Interviewer: An aspartate in a loop of our target, a bacterial DUF5801 domain-containing protein, meets both an arginine and an asparagine of the starting antibody Fv.

The target is: MPLTHTTATRNVVADAVVDLLDVGATDATGDLVYMTSGDVEVAILAMANPAFGAAASGVATAGVIADDTNATGGTVAKFKLQDRNNLETLQGSVTATSGGGDIELSSVAIGATDTVATSSLTYTAQV

The starting Fv is: VH: QVQLVQSGAEVKKPGASVKVSCKASGYTFTTRFLHWVRQAPGQGLEWMGRIDPGDGDTKYAPRLQDRVTMTRDTSTSTVYMELSSLRSEDTAVYYCARLNPFYDKQDGVWGQGTTVTVSS VL: DVVMTQSPLSLPVTLGQPASISCKSSQSLLDSDGNNYLNWFQQRPGQSPRRLIYKASNRDSGVPDRFSGSGSGTDFTLKISRVEAEDVGVYYCMQGVGEEITFGQGTRLEIK

The two are predicted to dock like this:
């Protein structure tokens, strides 16, 4: 049988990960950064501080994420979350809807000067 | 567009205080530090401190720490810098600015400056 | 704290000739992400500062390509390949990786 966690344990794990985004003193908030497959910034969106609410049922939910109203542009393939000292905490894949990425966007083709929004973002601890 | 608009020029006597305002627009006010930098006539730029508009946390330059106070009003997206016990060497142009070195496209924005003249 | 030292402090240049300004920091500005977090600002007479270069070598939007930045760690250079009359002003390097911002003393560029 596989190893699993209780819900209480998963909440602690989710909180421990997402609370790292609040570390730092150089910037007021952490950021969500959308990038090309070559790690070139496409858009950068300021998170709240705290970036996520407390985990429940193994899931932490981000607070309001500010739009990028002047995107650099490009084709999004991945994202990172970075703390208030610009230190990357995690990264993942981005696809168009139904592409199976860790984040799915309505379009991965972003024009220069576009507005990019992220209305919902969660972190789910492993079972 | 990110904009920082400052209050008008001030003339003060030694020993007085001055309070300069800086209204931010074009971005979510609580997401970036705002810094205050001053420049005496013919001199270089001197960092005075910064405020986190989200929680009001401040960091001040040690030389000014006992005379400077920075506050904010989130309802008006405005920060304030107050300098007390003014001396003639406090005569300068006072700037507010977004100066986050990590963020590469909307930072580096300065207010228009506020001239403060301290004379007897 | 981090001390930023510019040279020269006064730079008279003939129109159309190159100019070079040095900035040295007392601590490395090279971050673990491989970027050098050093900015260059231009202040024209009577104006607020304007960012020219971020991350040591990246030109800001609208900055002419005759401006270039280079360097790593503690030694950085701003170059103007061909000085124009509009380039008159004072140039500052800046670092702000920590909570405290520090500026170089400024380099006053003048046409001779």
């Amino acid at each position: 049988m596989p190893l699993t966690h209780t819900t209480a344990t998963r909440n602690v794990v989710a909180d421990a990960v997402v609370d790292l985004l609040d570390v730092g003193a150089t910037d007021a908030t952490g950021d969500l950064v959308y990038m090309t497959s070559g790690d070139v910034e496409v858009a950068i969106l300021a998170m709240a501080n705290p970036a996520f609410g407390a985990a429940a049922s193994g899931v932490a939910t981000a607070g309001v994420i500010a739009d990028d109203t002047n995107a650099t542009g490009g084709t999004v393939a991945k994202f990172k979350l970075q703390d208030r000292n610009n230190l990357e905490t995690l990264q993942g894949s981005v696809t168009a809807t139904s592409g199976g990425g860790d984040i799915e966007l309505s379009s991965v083709a972003i024009g220069a000067t576009d507005t990019v929004a992220t209305s919902s973002l969660t972190y789910t601890a492993q079972v | 567009q990110v904009q920082l608009v400052q209050s008008g020029a001030e003339v003060k006597k030694p020993g007085a205080s001055v309070k300069v305002s800086c209204k931010a627009s074009g971005y979510t006010f609580t997401t970036r530090f705002l810094h205050w930098v001053r420049q005496a006539p013919g001199q270089g730029l001197e960092w005075m401190g910064r405020i986190d508009p989200g929680d009001g946390d401040t960091k001040y330059a040690p030389r000014l720490q006992d005379r400077v106070t920075m506050t904010r009003d989130t309802s008006t997206s405005t920060v304030y810098m107050e300098l007390s016990s003014l001396r003639s060497e406090d005569t300068a142009v006072y700037y507010c600015a977004r100066l986050n070195p990590f963020y590469d496209k909307q930072d580096g924005v300065w207010g228009q400056g506020t001239t403060v003249t301290v004379s007897s | 704290d981090v001390v930023m030292t510019q040279s020269p402090l006064s730079l008279p240049v003939t129109l159309g000739q190159p100019a070079s300004i040095s900035c040295k920091s007392s601590q490395s500005l090279l971050d673990s992400d491989g970027n050098n977090y050093l900015n260059w600002f231009q202040q024209r007479p009577g104006q607020s500062p304007r960012r020219l270069i971020y991350k040591a070598s990246n030109r800001d939007s609208g900055v002419p390509d005759r401006f270039s930045g280079s360097g790593s760690g503690t030694d950085f250079t701003l170059k103007i390949s061909r000085v124009e009359a509009e380039d008159v002003g004072v140039y500052y390097c800046m670092q702000g990786v920590g909570e405290e911002i520090t500026f170089g003393q400024g380099t006053r560029l003048e046409i001779k």

Designer: The structures, and whether each edit helps or harms binding, are computed predictions that no measurement has confirmed. Numbering runs sequentially along each chain, and each round is compared with the reference, the best design so far.

Interviewer: What does light-chain E99V, in CDR-L3, do?

Designer: It is predicted to be neutral, so the reference stays. Glutamate rests against target Ala25, while valine finds no lasting partner, suggesting that this contact contributes little.

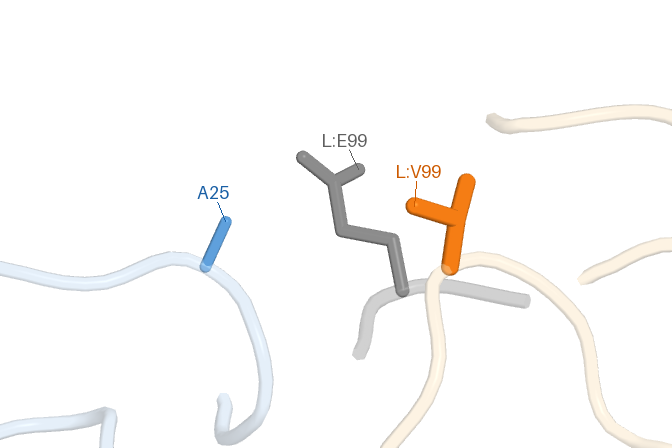
Light-chain E99V beside target Ala25, with the old side chain gray, the new one orange and the target blue. The close-ups each come from a single predicted structure, whose polar contacts are dashed; the discussion ignores those that don't recur across predictions.

Interviewer: And heavy-chain T31E, in CDR-H1?

Designer: The prediction is strongly deleterious. Threonine lies against target Ala46; with glutamate, no reliable binding arrangement emerges. A negative charge probably suits this small nonpolar patch poorly.

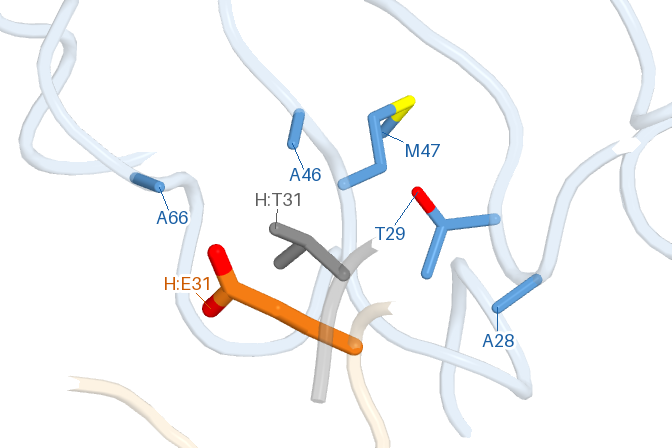
Heavy-chain T31E near target Thr29, Ala46 and Ala66.

Interviewer: What about its neighbour, heavy-chain R32G?

Designer: That is predicted to be strongly deleterious. Arginine forms salt bridges with target Asp27 and Asp31, whereas the glycine variant's placement is uncertain. Glycine removes the charge pairing and may also loosen the loop.

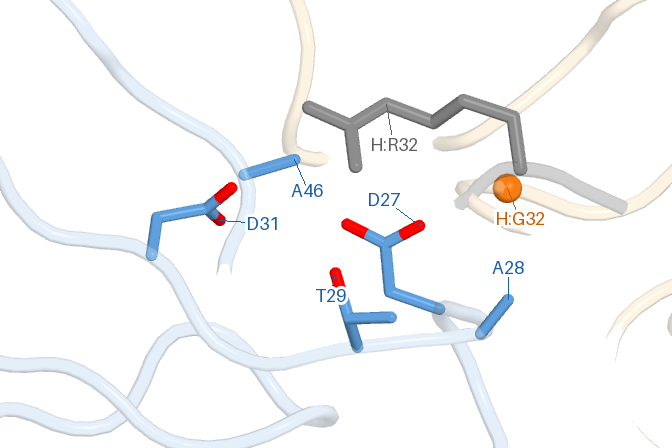
Heavy-chain R32G, laid onto the earlier design's pose, near target Asp27 and Asp31.

Interviewer: How does heavy-chain F102Y, in CDR-H3, fare?

Designer: It comes out deleterious in the prediction. Phenylalanine nestles against target Thr26, Asn85 and Asn86. Tyrosine keeps only Asn86 of those and hydrogen-bonds to target Gln82. That bond apparently fails to repay the lost packing.

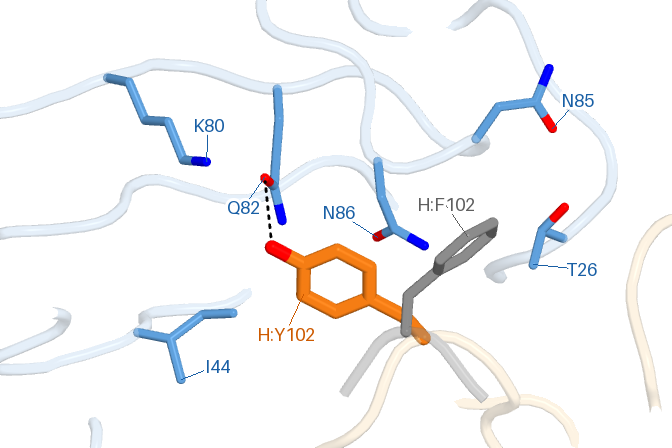
Heavy-chain F102Y among target Thr26, Gln82, Asn85 and Asn86.

Interviewer: What happens with heavy-chain D52Y, in CDR-H2?

Designer: A strongly deleterious effect is predicted. Aspartate only grazes target Ala28 and Arg84, and the tyrosine variant cannot be placed with confidence. Such slight contacts do not explain so large a loss.

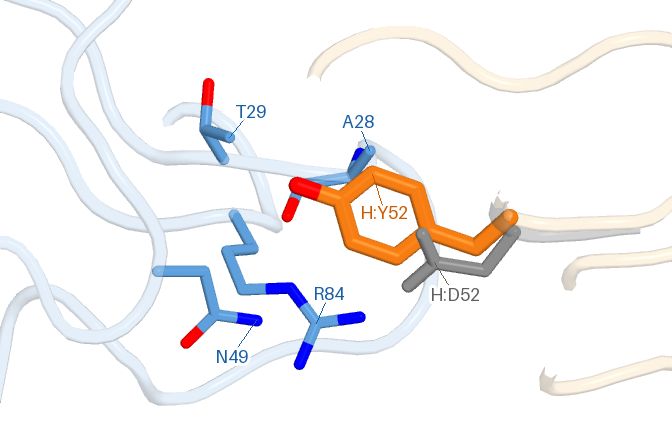
Heavy-chain D52Y, laid onto the earlier design's pose, near target Ala28 and Arg84.

Interviewer: And heavy-chain F33L, in CDR-H1?

Designer: The computed effect is deleterious. Phenylalanine lies along target Ala25, Thr26, Asp27 and Ala28; leucine yields no dependable arrangement. A flat ring probably covers this loop better than a branched side chain.

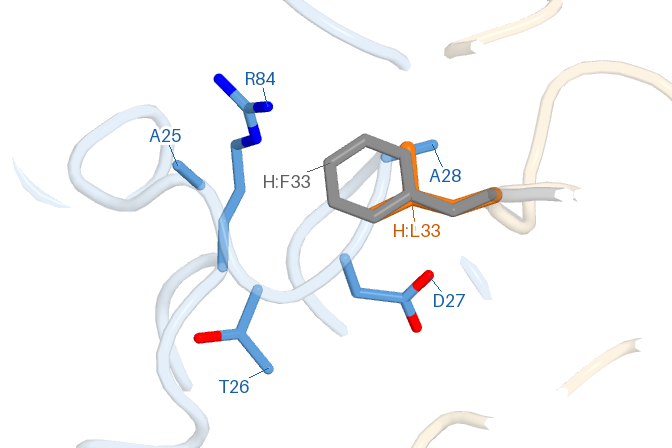
Heavy-chain F33L beside target Ala25, Thr26, Asp27 and Ala28.

Interviewer: What of light-chain S32T, in CDR-L1?

Designer: This round is predicted to be neutral, and serine stays. It brushes target Leu87, while threonine makes no consistent contact, as might be expected at the interface's rim.

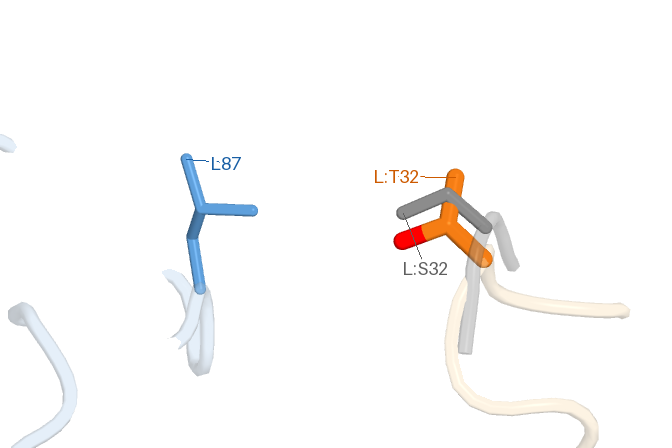
Light-chain S32T beside target Leu87.

Interviewer: What does heavy-chain R32N give?

Designer: It is predicted to be deleterious. The salt bridges to target Asp27 and Asp31 give way to a glancing contact with Ala28. Asparagine is short and uncharged, and a new hydrogen bond from heavy-chain Gln106 to target Thr69 seems insufficient compensation.

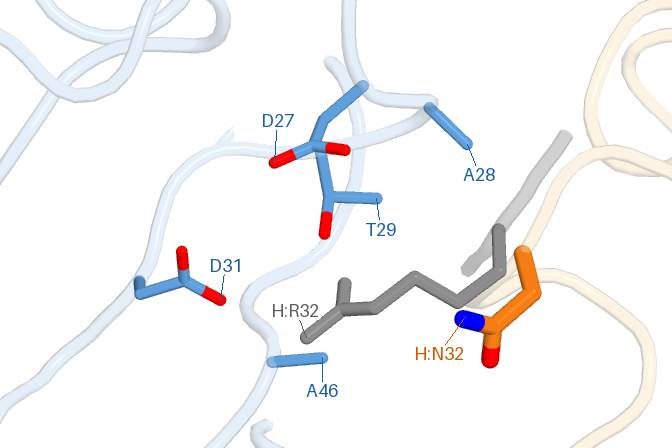
Heavy-chain R32N near target Asp27, Ala28 and Asp31.

Interviewer: How about heavy-chain D52T?

Designer: It is predicted to be strongly deleterious, leaving the starting design as the reference. Aspartate's faint contacts with target Ala28 and Arg84 again give way to an uncertain complex. Since small threonine and bulky tyrosine both suffer, aspartate's charge or its influence on loop shape may matter more than size.

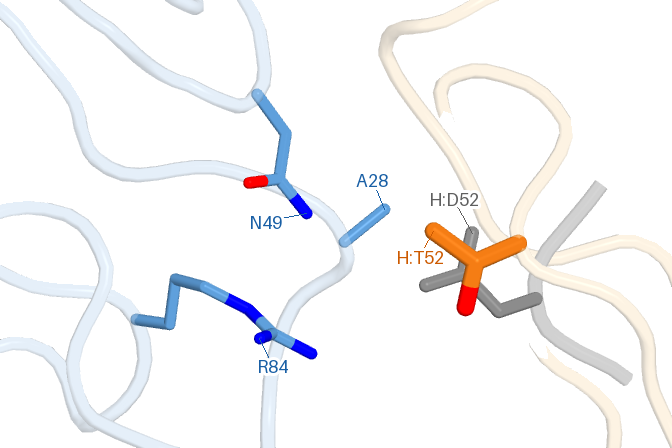
Heavy-chain D52T near target Ala28, Asn49 and Arg84.

Interviewer: And heavy-chain K105H, in CDR-H3?

Designer: That edit is predicted to be beneficial and enters the reference. Lysine forms salt bridges with target Glu41 and Asp68 and hydrogen-bonds to the Asn70 backbone. Histidine instead settles against target Ala43, Ile44, Asp68, Asn70 and Ala71, with hydrogen bonds to Asp68 and Thr72. A ring offering both packing and polar contacts apparently outweighs the lost charge pairs.

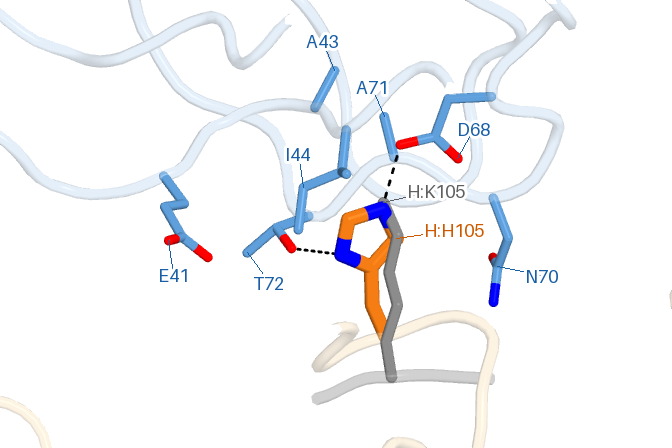
Heavy-chain K105H among target Glu41, Ile44, Asp68, Asn70 and Thr72.

Interviewer: What does heavy-chain T31V do?

Designer: A beneficial effect is predicted, so valine is carried forward. In the current reference, threonine touches target Thr29 and Ala46; valine keeps both and adds Ala66. Swapping a hydroxyl for a methyl preserves the shape and probably matches these alanines better.

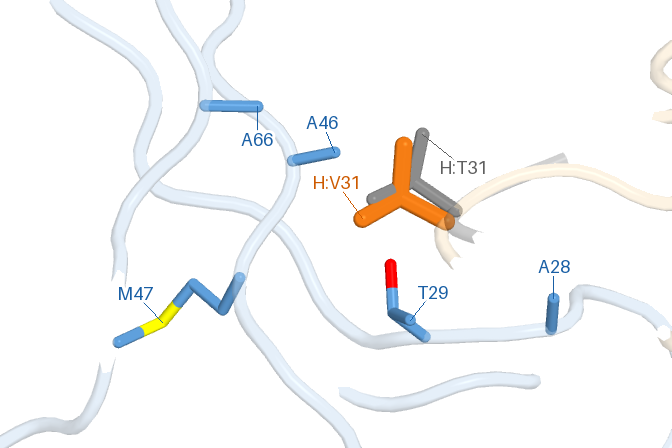
Heavy-chain T31V near target Thr29, Ala46 and Ala66.

Interviewer: How does light-chain Y37R, in CDR-L1, fare?

Designer: It is predicted to be beneficial and joins the reference. Tyrosine hydrogen-bonds to target Asn86, whereas arginine bonds to the Asn85 backbone, a natural partner for a long hydrogen-bond donor. Elsewhere, heavy-chain Asn100 gains a hydrogen bond to target Asn86, heavy-chain Asp52 meets target Ala28, and light-chain Asp31 meets target Leu87. Heavy-chain Phe102 loses its packing against target Thr26 and Asn85, as does heavy-chain His105 against target Asn70. The gain may reflect this wider rearrangement.

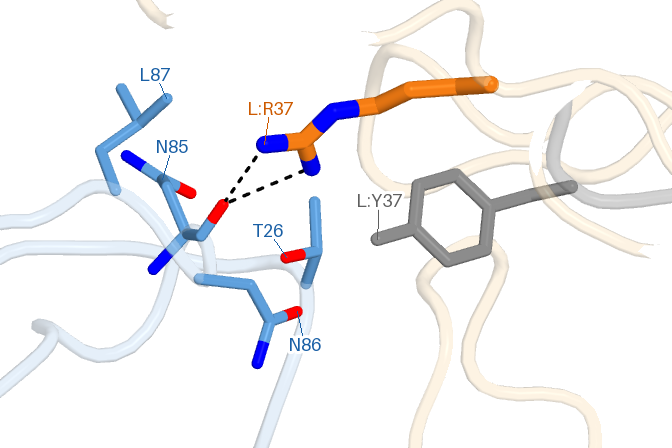
Light-chain Y37R near target Asn85, Asn86 and Leu87.

Interviewer: What about heavy-chain R32H?

Designer: The predicted effect is deleterious, so arginine stays. Its salt bridges to target Asp27 and Asp31 vanish, and histidine merely skims Asp27, Ala28 and Ala46. Shorter and mostly uncharged, histidine probably cannot serve both aspartates.

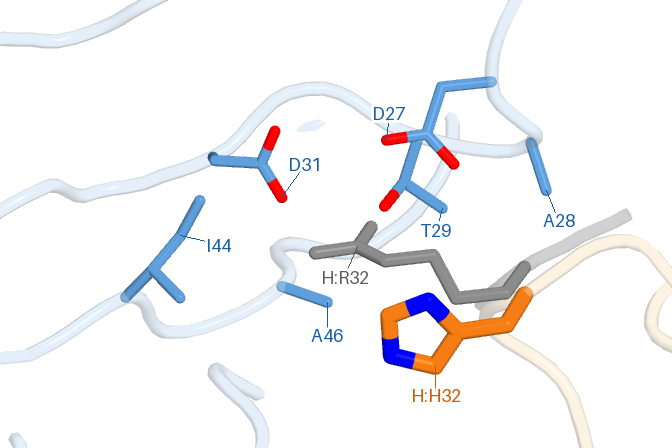
Heavy-chain R32H near target Asp27, Ala28, Asp31 and Ala46.

Interviewer: And light-chain D33F, in CDR-L1?

Designer: This round is predicted to be strongly deleterious. Aspartate rests against target Leu87 and hydrogen-bonds to the Glu88 backbone. Phenylalanine touches both residues but cannot form that bond, and its nonpolar bulk seems a poor substitute.

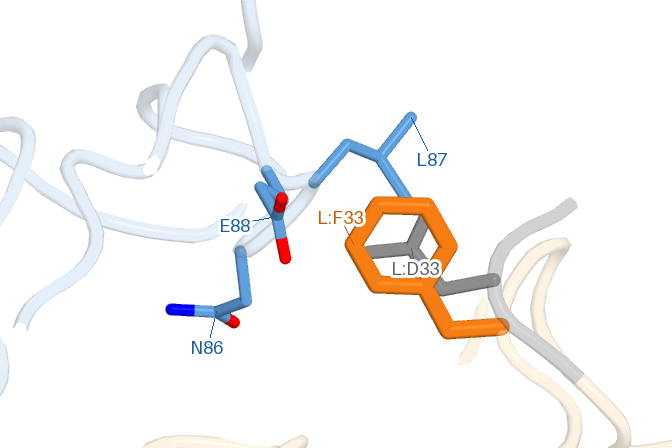
Light-chain D33F beside target Asn86, Leu87 and Glu88.

Interviewer: What happens with heavy-chain V31N?

Designer: The prediction is neutral, and valine stays. Valine lies against target Thr29 and Ala46, and its backbone hydrogen-bonds to Thr29; asparagine retains only Ala46. Meanwhile, heavy-chain Asp52 gains a salt bridge with target Arg84, and heavy-chain Asn100 loses its bond to target Asn86. These changes may roughly cancel.

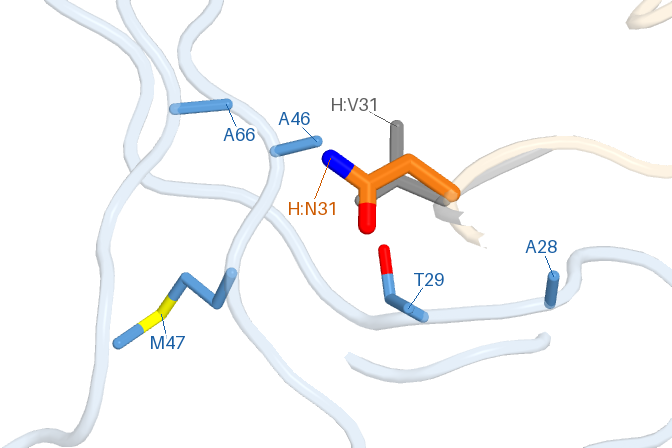
Heavy-chain V31N near target Thr29, Ala46 and Ala66.

Interviewer: Which design is best overall?

Designer: The one carrying heavy-chain K105H and T31V with light-chain Y37R. Together they are predicted to be strongly beneficial relative to the start, with a confidently modelled interface.

Its sequence is: VH: QVQLVQSGAEVKKPGASVKVSCKASGYTFTVRFLHWVRQAPGQGLEWMGRIDPGDGDTKYAPRLQDRVTMTRDTSTSTVYMELSSLRSEDTAVYYCARLNPFYDHQDGVWGQGTTVTVSS VL: DVVMTQSPLSLPVTLGQPASISCKSSQSLLDSDGNNRLNWFQQRPGQSPRRLIYKASNRDSGVPDRFSGSGSGTDFTLKISRVEAEDVGVYYCMQGVGEEITFGQGTRLEIK

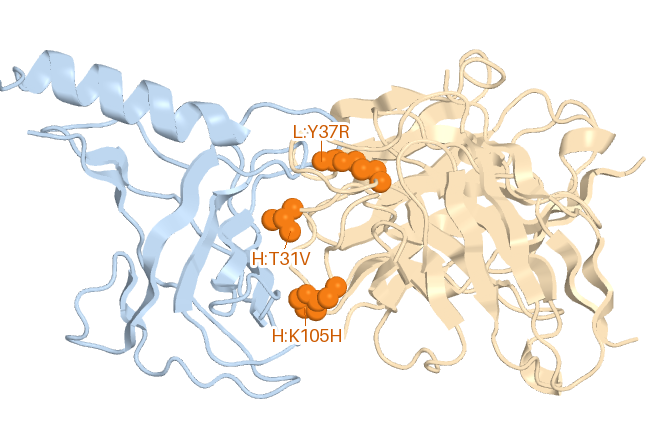
The whole final complex, with the target pale blue, the binder pale orange and the side chains that differ from the start as orange spheres.

Interviewer: So what does this target want from a binder?

Designer: On the heavy chain, the predictions favor Arg32 pairing with target Asp27 and Asp31, and aromatic Phe33 covering target Ala25 through Ala28. They favor a small, uncharged side chain such as valine at heavy-chain position 31, beside target Ala46. In CDR-H3, they prefer phenylalanine to tyrosine at position 102, against target Asn86, and histidine to lysine at 105, among target Glu41, Ile44 and Asp68. On the light chain, they favor Arg37 and Asp33, whose polar groups bond to the target backbone at Asn85 and Glu88.

They disfavor glutamate at heavy-chain position 31, losing the arginine's salt bridges, and trading light-chain Asp33 for a nonpolar ring. They also favor keeping heavy-chain Asp52, a reminder that a residue with little contact is not necessarily free to change.